User: The target is the iron-sulfur cluster co-chaperone HscB C-terminal domain-containing protein from Chitinophaga: MEAMIVYWCLDRMLQHYCKFAFLQNQMEVLKRFEGLMGPGEKYPLPEIFMSEMLELNSQLFELENCGDEAAVLQLGSRISGWMQHLAEDVEPALAAFENSRASQGQITLLKECFVKLKYLLRIQQRISTFATRDKAS

The starting nanobody is: QVQLVESGGGLVQPGGSLRLSCVDSRSTVRYKLVNWYRQAPGKERELVAALTLVGRTKYADSVKGRFTISRDNAKNTVYLQMRDLKPEDTAVYYCNLDDVLSGGPSPWGQGTQVTVSS

Modelled complex:
């Protein structure tokens, strides 16, 4: 792929990325978790969360296939609400972590929240890519 | 501690309708996985309807087309609309809410009795 084509694709993604104000805010929240998990460290997502994420992915797949962009964007808005709910619930633990005062239980809570937020953010990025896709026929 | 209150049960004739309600005054229903269960005398508690986090509905085969699960975020209430009730629907009905994102399953409520007889 030539450099001009790669640059064009990146520029379009960045422009549409900025149109999703929730994405930018969510990425900034995730930066607050920096240093929480070690390099290559994994935390398994809970089974019931993964079950719900399978339903979410199935719904998104159906909506993308029928080209219902408005419904895809509405799903993205709902996901943003879920991410905000997650972040609000761990705010005390996150503040403690930032001050190097988080307990063992708070660290565990933060790790689970972080992997959930990362998963949901990846779905938001997929929605953004769909919403900004080249529709040229 | 009891966080859920089920209501709307009663005695109804076959073919009748009831609307069950479930309220949790301590938390929002917006981010919950919603399940309705029922337990007939001498039987195990069985799942009859579920509303997933993404808003999909699932029903037991025995109630499909007759029961409708829903959520009203403005009233912070979940519902089970039951139509064309049959004697085999007689049971205590329980609501269960699960905060999949940041909590866990709620404790069971007391349930609401539904009796279908002629």
């Amino acid at each position: 792929m030539e450099a001009m084509i790669v640059y064009w694709c990146l520029d379009r993604m960045l422009q549409h990325y900025c149109k999703f104000a929730f994405l930018q805010n969510q990425m900034e929240v995730l930066k607050r978790f920096e240093g929480l998990m070690g390099p290559g460290e994994k935390y398994p997502l809970p089974e019931i969360f993964m079950s719900e994420m399978l339903e979410l992915n199935s719904q998104l797949f159906e909506l993308e296939n029928c080209g219902d962009e408005a419904a895809v964007l509405q799903l993205g808005s709902r996901i943003s609400g879920w991410m905000q709910h997650l972040a609000e619930d761990v705010e005390p633990a996150l503040a403690a972590f930032e001050n190097s005062r988080a307990s063992q239980g708070q660290i565990t809570l933060l790790k689970e929240c972080f992997v959930k937020l990362k998963y949901l953010l990846r779905i938001q990025q997929r929605i953004s890519t769909f919403a900004t896709r080249d529709k040229a026929s | 501690q009891v966080q859920l209150v089920e209501s709307g049960g009663g005695l109804v004739q076959p073919g009748g309708s009831l609307r069950l309600s479930c309220v949790d005054s301590r938390s929002t229903v917006r981010y919950k996985l919603v399940n309705w269960y029922r337990q007939a005398p001498g039987k195990e508690r069985e799942l009859v309807a579920a509303l997933t986090l993404v808003g999909r509905t699932k029903y037991a085969d025995s109630v499909k087309g007759r029961f409708t699960i829903s959520r009203d975020n403005a009233k912070n209430t979940v519902y089970l609309q039951m139509r064309d009730l049959k004697p085999e629907d007689t049971a205590v009905y329980y609501c269960n809410l699960d905060d999949v994102l940041s909590g866990g399953p709620s404790p069971w409520g007391q349930g609401t009795q539904v009796t279908v007889s002629s």

How does it sit?

Model: Every structure and binding effect here is a prediction, with no binder made or tested. Numbering runs sequentially along each chain, without an antibody scheme.

The nanobody lies against target helices. Its Tyr31 in CDR1, Leu53 and Val54 in CDR2, and Leu101 in CDR3 surround the target's Trp82. CDR2 also meets an acidic stretch including Glu52 and Glu55, while CDR3 reaches Ile48, Phe49, His85, Asp89 and Lys116.

User: What does L53D do?

Model: The binder's Leu53 rests against the target's Glu52 and Trp82, and its backbone hydrogen-bonds to Glu52 and Arg78. Predicted binding is greatly reduced, with no reliable placement. Aspartate probably gives up greasy contact with Trp82 while bringing negative charge next to Glu52.

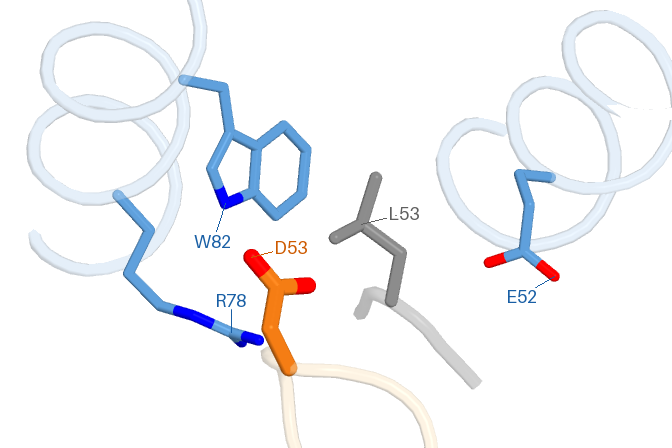
L53D overlaid on the starting pose near Glu52, Arg78 and Trp82, with the old side chain gray, the new one orange and target residues blue. These views use one predicted model apiece and draw its polar contacts as dashes; the text follows the consensus of the predictions, so the two can differ.

User: And S102R, in CDR3?

Model: Ser102 hydrogen-bonds to the target's His85 and Asp89. Predicted binding is essentially unchanged. Arginine lies against both and forms a salt bridge with Asp89, perhaps just offsetting the lost hydrogen bonds. The starting design remains the current lead.

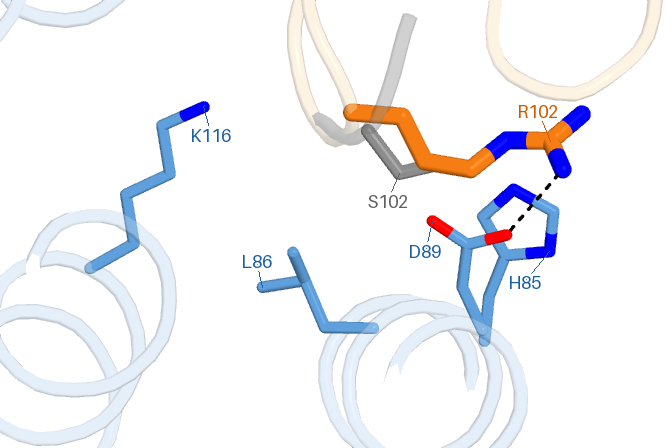
S102R with the target's His85, Leu86, Asp89 and Lys116.

User: What about Y31F+V100Q+S102E?

Model: Tyr31 contacts the target's Gly81, Trp82 and His85. Val100 touches Ile48, Phe49 and Glu52, with a backbone bond to Lys116, and Ser102 bonds to His85 and Asp89. The variant comes out far behind in the prediction, without a dependable pose. Glutamate may repel Asp89, and glutamine may suit the greasy patch poorly, but their effects cannot be separated.

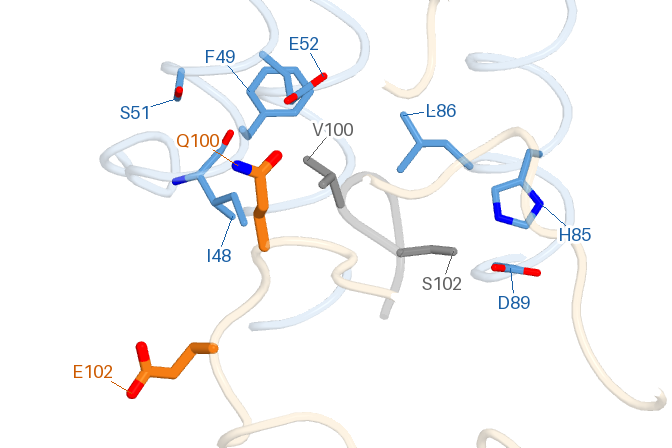
V100Q and S102E overlaid on the starting pose near Ile48, Phe49, His85 and Asp89.

User: How does V54W+R56T+D99N fare?

Model: Val54 nestles among the target's Glu55, Leu56, Gln59 and Trp82. Arg56 forms salt bridges with Glu55 and Glu62, and Asp99 hydrogen-bonds to His85 near the like-charged Asp89. This combination is far inferior by the score, and its placement is uncertain. Crowding by tryptophan or the loss of arginine's charge could each contribute.

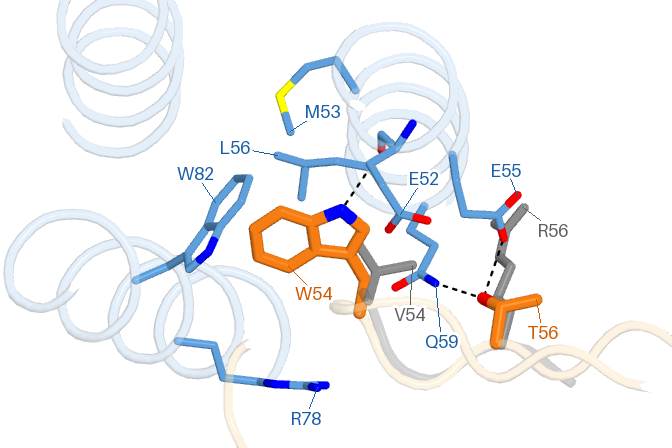
V54W and R56T with the target's Glu55, Leu56, Gln59 and Trp82.

User: What happens with L101N?

Model: Leu101 sits against the target's Trp82, His85 and Leu86, its backbone bonded to Lys116. Predicted binding falls sharply, and no clear pose emerges. A smaller, polar amide is probably a poor filler for this largely hydrophobic site.

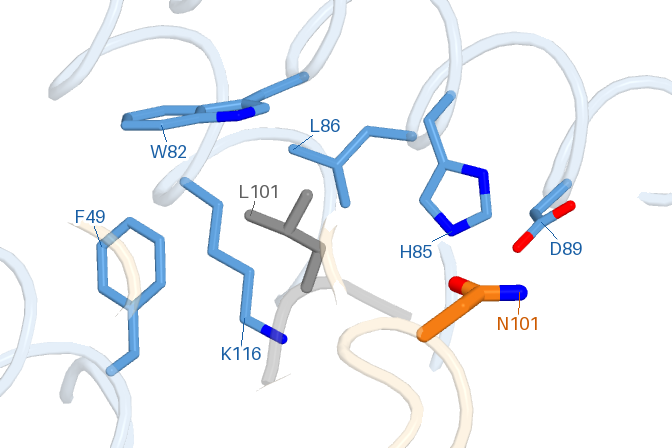
L101N overlaid on the starting pose near Trp82, His85, Leu86 and Lys116.

User: And D98G?

Model: Asp98, in CDR3, only grazes the target's Ile48. The substitution lands far behind in the prediction, with the complex poorly defined. That faint contact does not explain the drop, though glycine might loosen the loop.

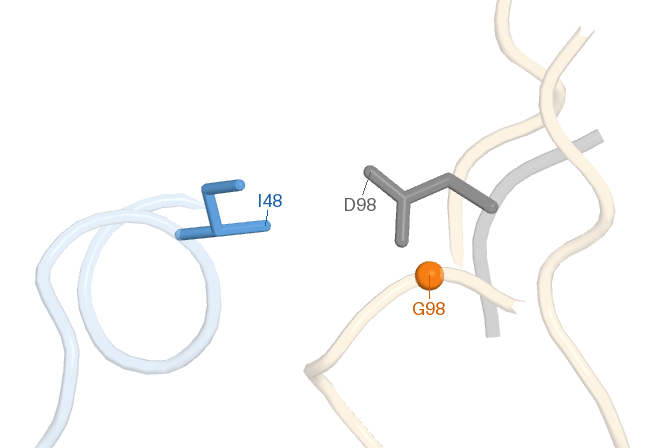
D98G beside the target's Ile48.

User: What does V54Q do?

Model: Val54 touches the target's Glu55, Leu56, Gln59 and Trp82, and its backbone bonds to Arg78. Predicted binding is much reduced, with no trustworthy placement. The surface formed by Leu56 and Trp82 seems to prefer hydrocarbon to a polar amide.

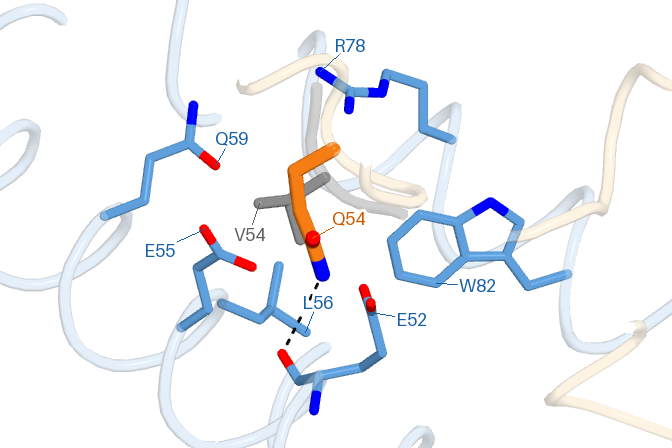
V54Q with the target's Glu55, Leu56, Gln59 and Trp82.

User: How about Y31F+D99E+L101I?

Model: The binder's Tyr31, Asp99 and Leu101 all meet the target's His85, and Tyr31 and Leu101 also touch Trp82. The variant is inferior by the score. Phe31 keeps tyrosine's contacts, but Glu99 merely brushes His85. Ile101 retains Trp82, Leu86 and Lys116 while losing His85, and the binder's Val54 slips off Trp82. A looser fit around His85 and Trp82 may be the cost, though no single substitution can be blamed.

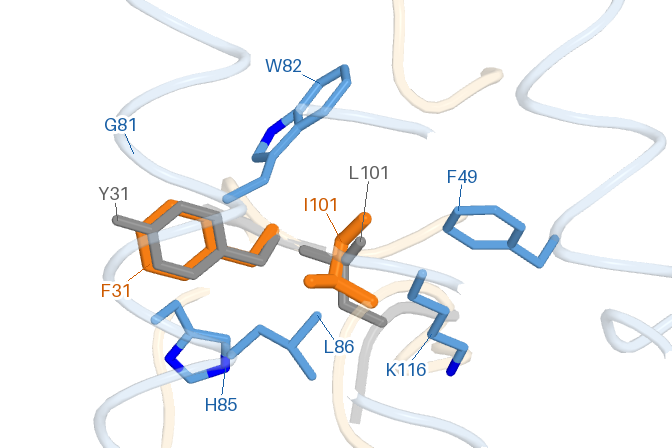
L101I and Y31F with the target's Gly81, Trp82, His85 and Leu86.

User: What about K58N?

Model: Lys58, in CDR2, forms a salt bridge with the target's Glu55. The prediction puts the variant far behind and leaves its pose unresolved. Removing positive charge near an acidic stretch is a possible cause.

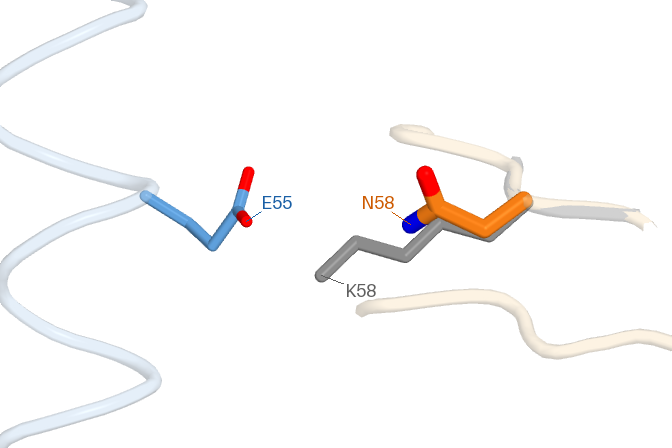
K58N overlaid on the starting pose near Glu55.

User: And L53W?

Model: Leu53 lies against the target's Glu52 and Trp82. Predicted binding drops steeply, with no convincing pose. Tryptophan is hydrophobic but probably too bulky. Together with the aspartate result, this suggests that both size and greasiness matter here.

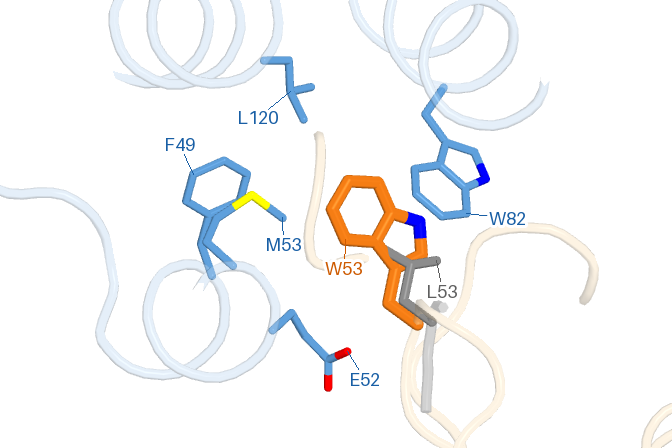
L53W with the target's Phe49, Glu52, Met53 and Trp82.

User: What comes of V54L+V100P+S102R?

Model: Val54 sits by the target's Leu56 and Trp82, Val100 by Ile48, Phe49, Glu52 and Lys116, and Ser102 by His85 and Asp89. Predicted binding is improved, and this becomes the current lead, carrying all three substitutions forward.

Leu54 contacts Glu55, Leu56 and Trp82. Pro100 keeps Ile48 and Glu52 but loses Phe49 and the backbone bond to Lys116. Arg102 hydrogen-bonds to the side chain and backbone of His85 and pairs with Asp89. Elsewhere, the binder's Leu33 gains contact with Glu52, and its Thr52 hydrogen-bonds to Glu55. Its Arg56 loses a bond to Ser58, and its Asp99 no longer crowds Asp89. Its Lys58 lets go of Glu55, so that salt bridge alone may not explain the K58N result.

Leucine may fill its site better and proline may stiffen CDR3. Since S102R alone makes little difference, the gain likely needs at least one of the others.

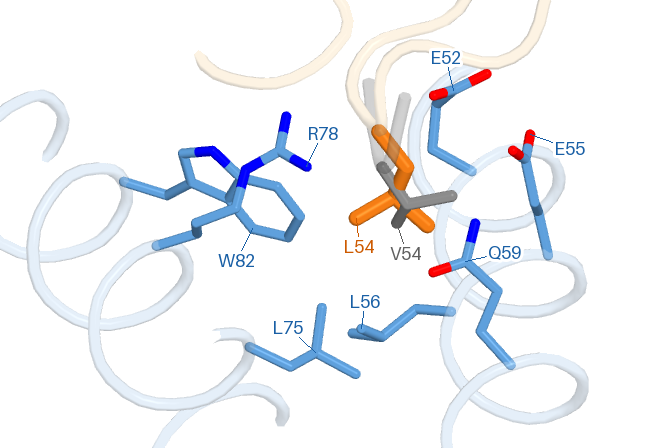
V54L with the target's Glu55, Leu56, Arg78 and Trp82.

User: What does G104R do to the current lead?

Model: Gly104, in CDR3, has no consistent contact with the target. The variant comes out ahead in the prediction and becomes the current lead. Arg104 forms a salt bridge with the target's Asp89, the binder's Asp99 gains a hydrogen bond to His85, and its Asp98 leaves Ile48. The likely benefit is an added charge pair from a previously idle position.

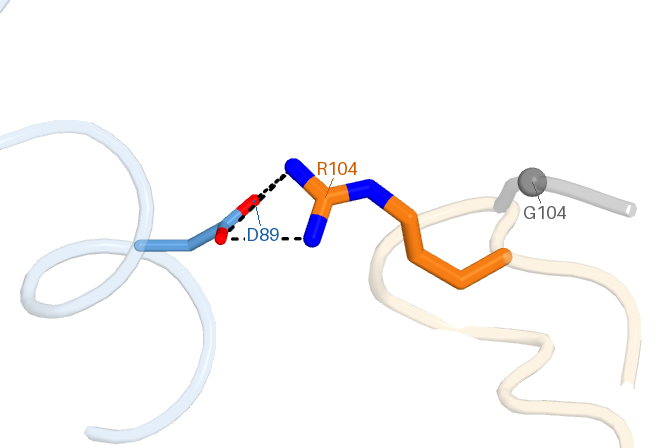
G104R beside the target's Asp89.

User: How does R102Y fare?

Model: Arg102 hydrogen-bonds to the target's His85 and forms a salt bridge with Asp89. The variant is far inferior by the score, with no settled placement. Tyrosine cannot supply that charge, but uncharged serine serves in the starting design, so the stiff, bulky ring may also be at fault.

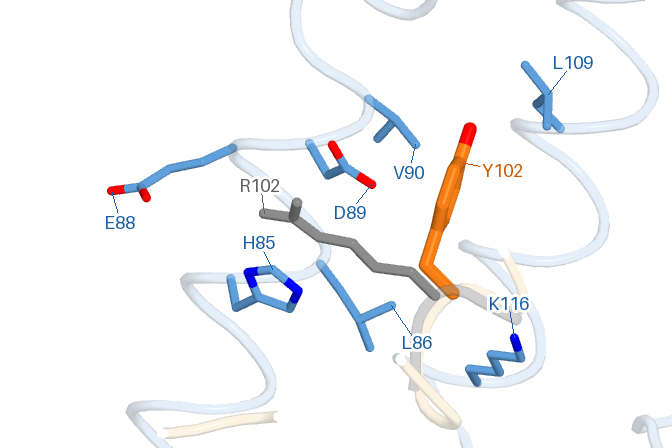
R102Y with the target's His85, Leu86, Glu88 and Asp89.

User: And L54Y?

Model: In the current lead, Leu54 touches the target's Glu55, Leu56, Gln59 and Trp82. Predicted binding is heavily reduced, and the pose becomes uncertain. A site that accepts valine and leucine may lack room for an aromatic ring, consistent with the earlier tryptophan combination.

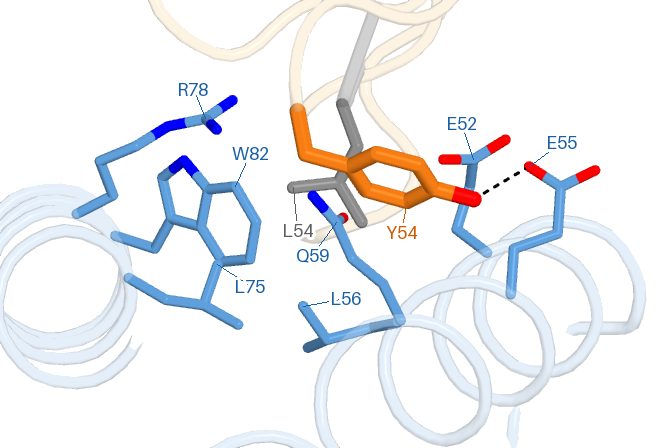
L54Y with the target's Glu55, Leu56, Gln59 and Trp82.

User: What about L33P+P100G+R102S?

Model: Leu33, in CDR1, and Pro100 both lean on the target's Ile48 and Glu52, while Arg102 holds His85 and Asp89. The combination falls well behind in the prediction, with no reliable pose. It may strip cover from Ile48 and disturb both loops, besides removing a salt bridge, but the individual costs are unknown.

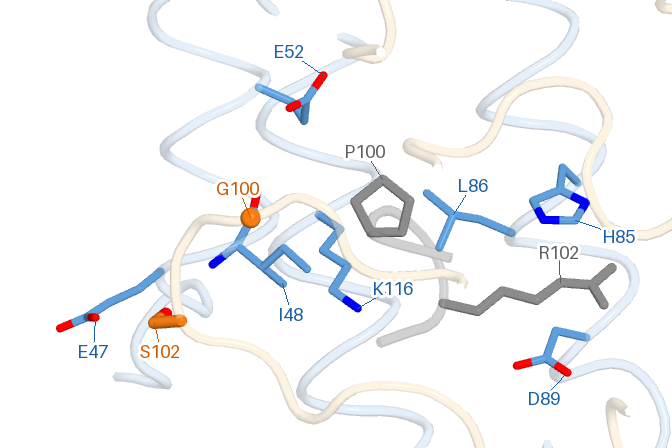
R102S and P100G overlaid on the current lead's pose near Ile48, Glu52, His85 and Asp89.

User: What happens with T52V?

Model: The binder's Thr52, in CDR2, touches and hydrogen-bonds to the target's Glu55. Predicted binding suffers a large drop, and the placement is unclear. Valine has nearly the same shape but no hydroxyl, which points to that hydrogen bond as important.

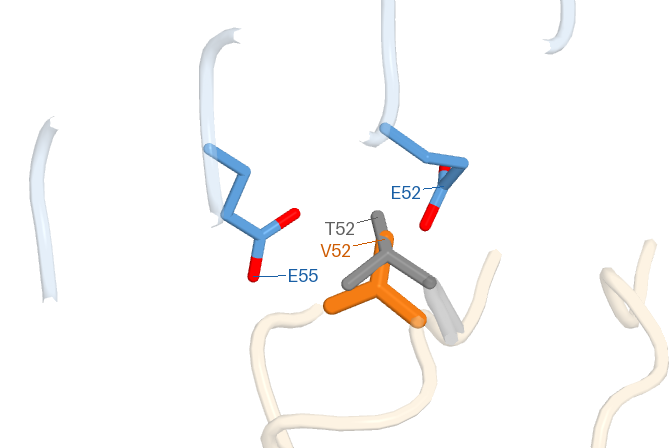
T52V overlaid on the current lead's pose near Glu52 and Glu55.

User: And L33P+K58N+G103S?

Model: Leu33 contacts the target's Ile48 and Glu52, Lys58 now has no stable partner, and Gly103 in CDR3 just skims Lys116. By the score the variant is far inferior, without a credible pose. Proline could distort the backbone at position 33, but it is never tried alone, and K58N by itself already sets the starting design far back.

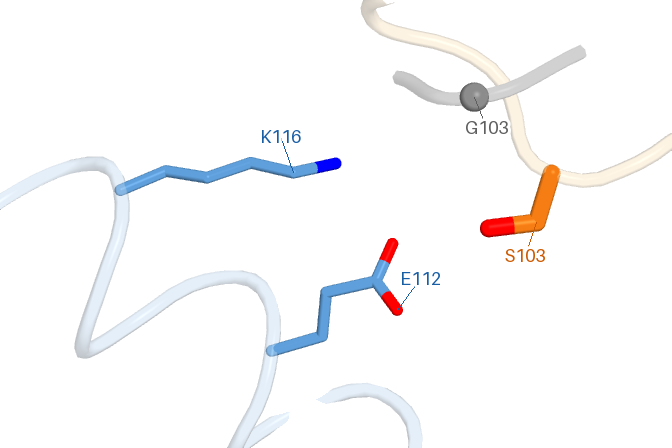
G103S overlaid on the current lead's pose near Glu112 and Lys116.

User: Which design is best overall?

Model: The one carrying V54L+V100P+S102R+G104R, which comes out far ahead of the start and has a confidently predicted interface.

Its sequence is: QVQLVESGGGLVQPGGSLRLSCVDSRSTVRYKLVNWYRQAPGKERELVAALTLLGRTKYADSVKGRFTISRDNAKNTVYLQMRDLKPEDTAVYYCNLDDPLRGRPSPWGQGTQVTVSS

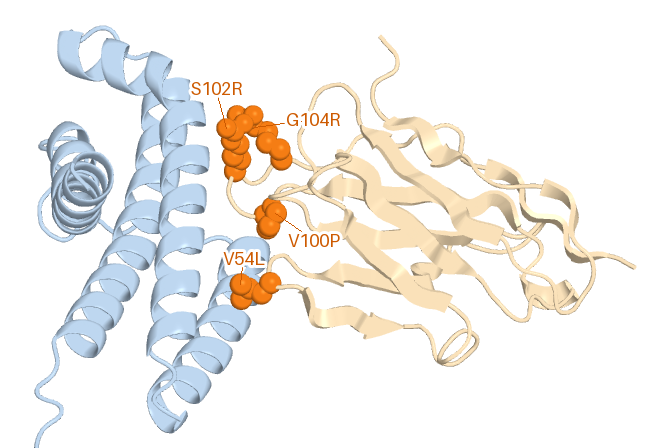
The final complex, with the target pale blue, the binder pale orange and side chains that differ from the start as orange spheres.

User: What does this target want from a binder?

Model: The predictions favor medium-sized aliphatic side chains around the target's Trp82: leucine at binder positions 53 and 101, and leucine or valine at 54, with Tyr31 alongside. The binder's Leu33 and Pro100 cover Ile48 and Glu52, though neither's contribution is isolated.

Around that core, they favor hydrogen-bond donors and positive charge facing the target's acids. The binder's Thr52 and Arg56 serve Glu55, and Arg102 and Arg104 pair with Asp89, with the clearest evidence of a gain at 104. Asp99 and Arg102 also hydrogen-bond to His85.

They disfavor the polar replacements tried at 53, 54 and 101, large aromatic rings at 53, 54 and 102, and loss of the hydroxyl at 52. The binder's Asp98 and Lys58 are also best kept, since replacing either sharply reduces predicted binding in the starting design, even though neither holds the target steadily in the final one.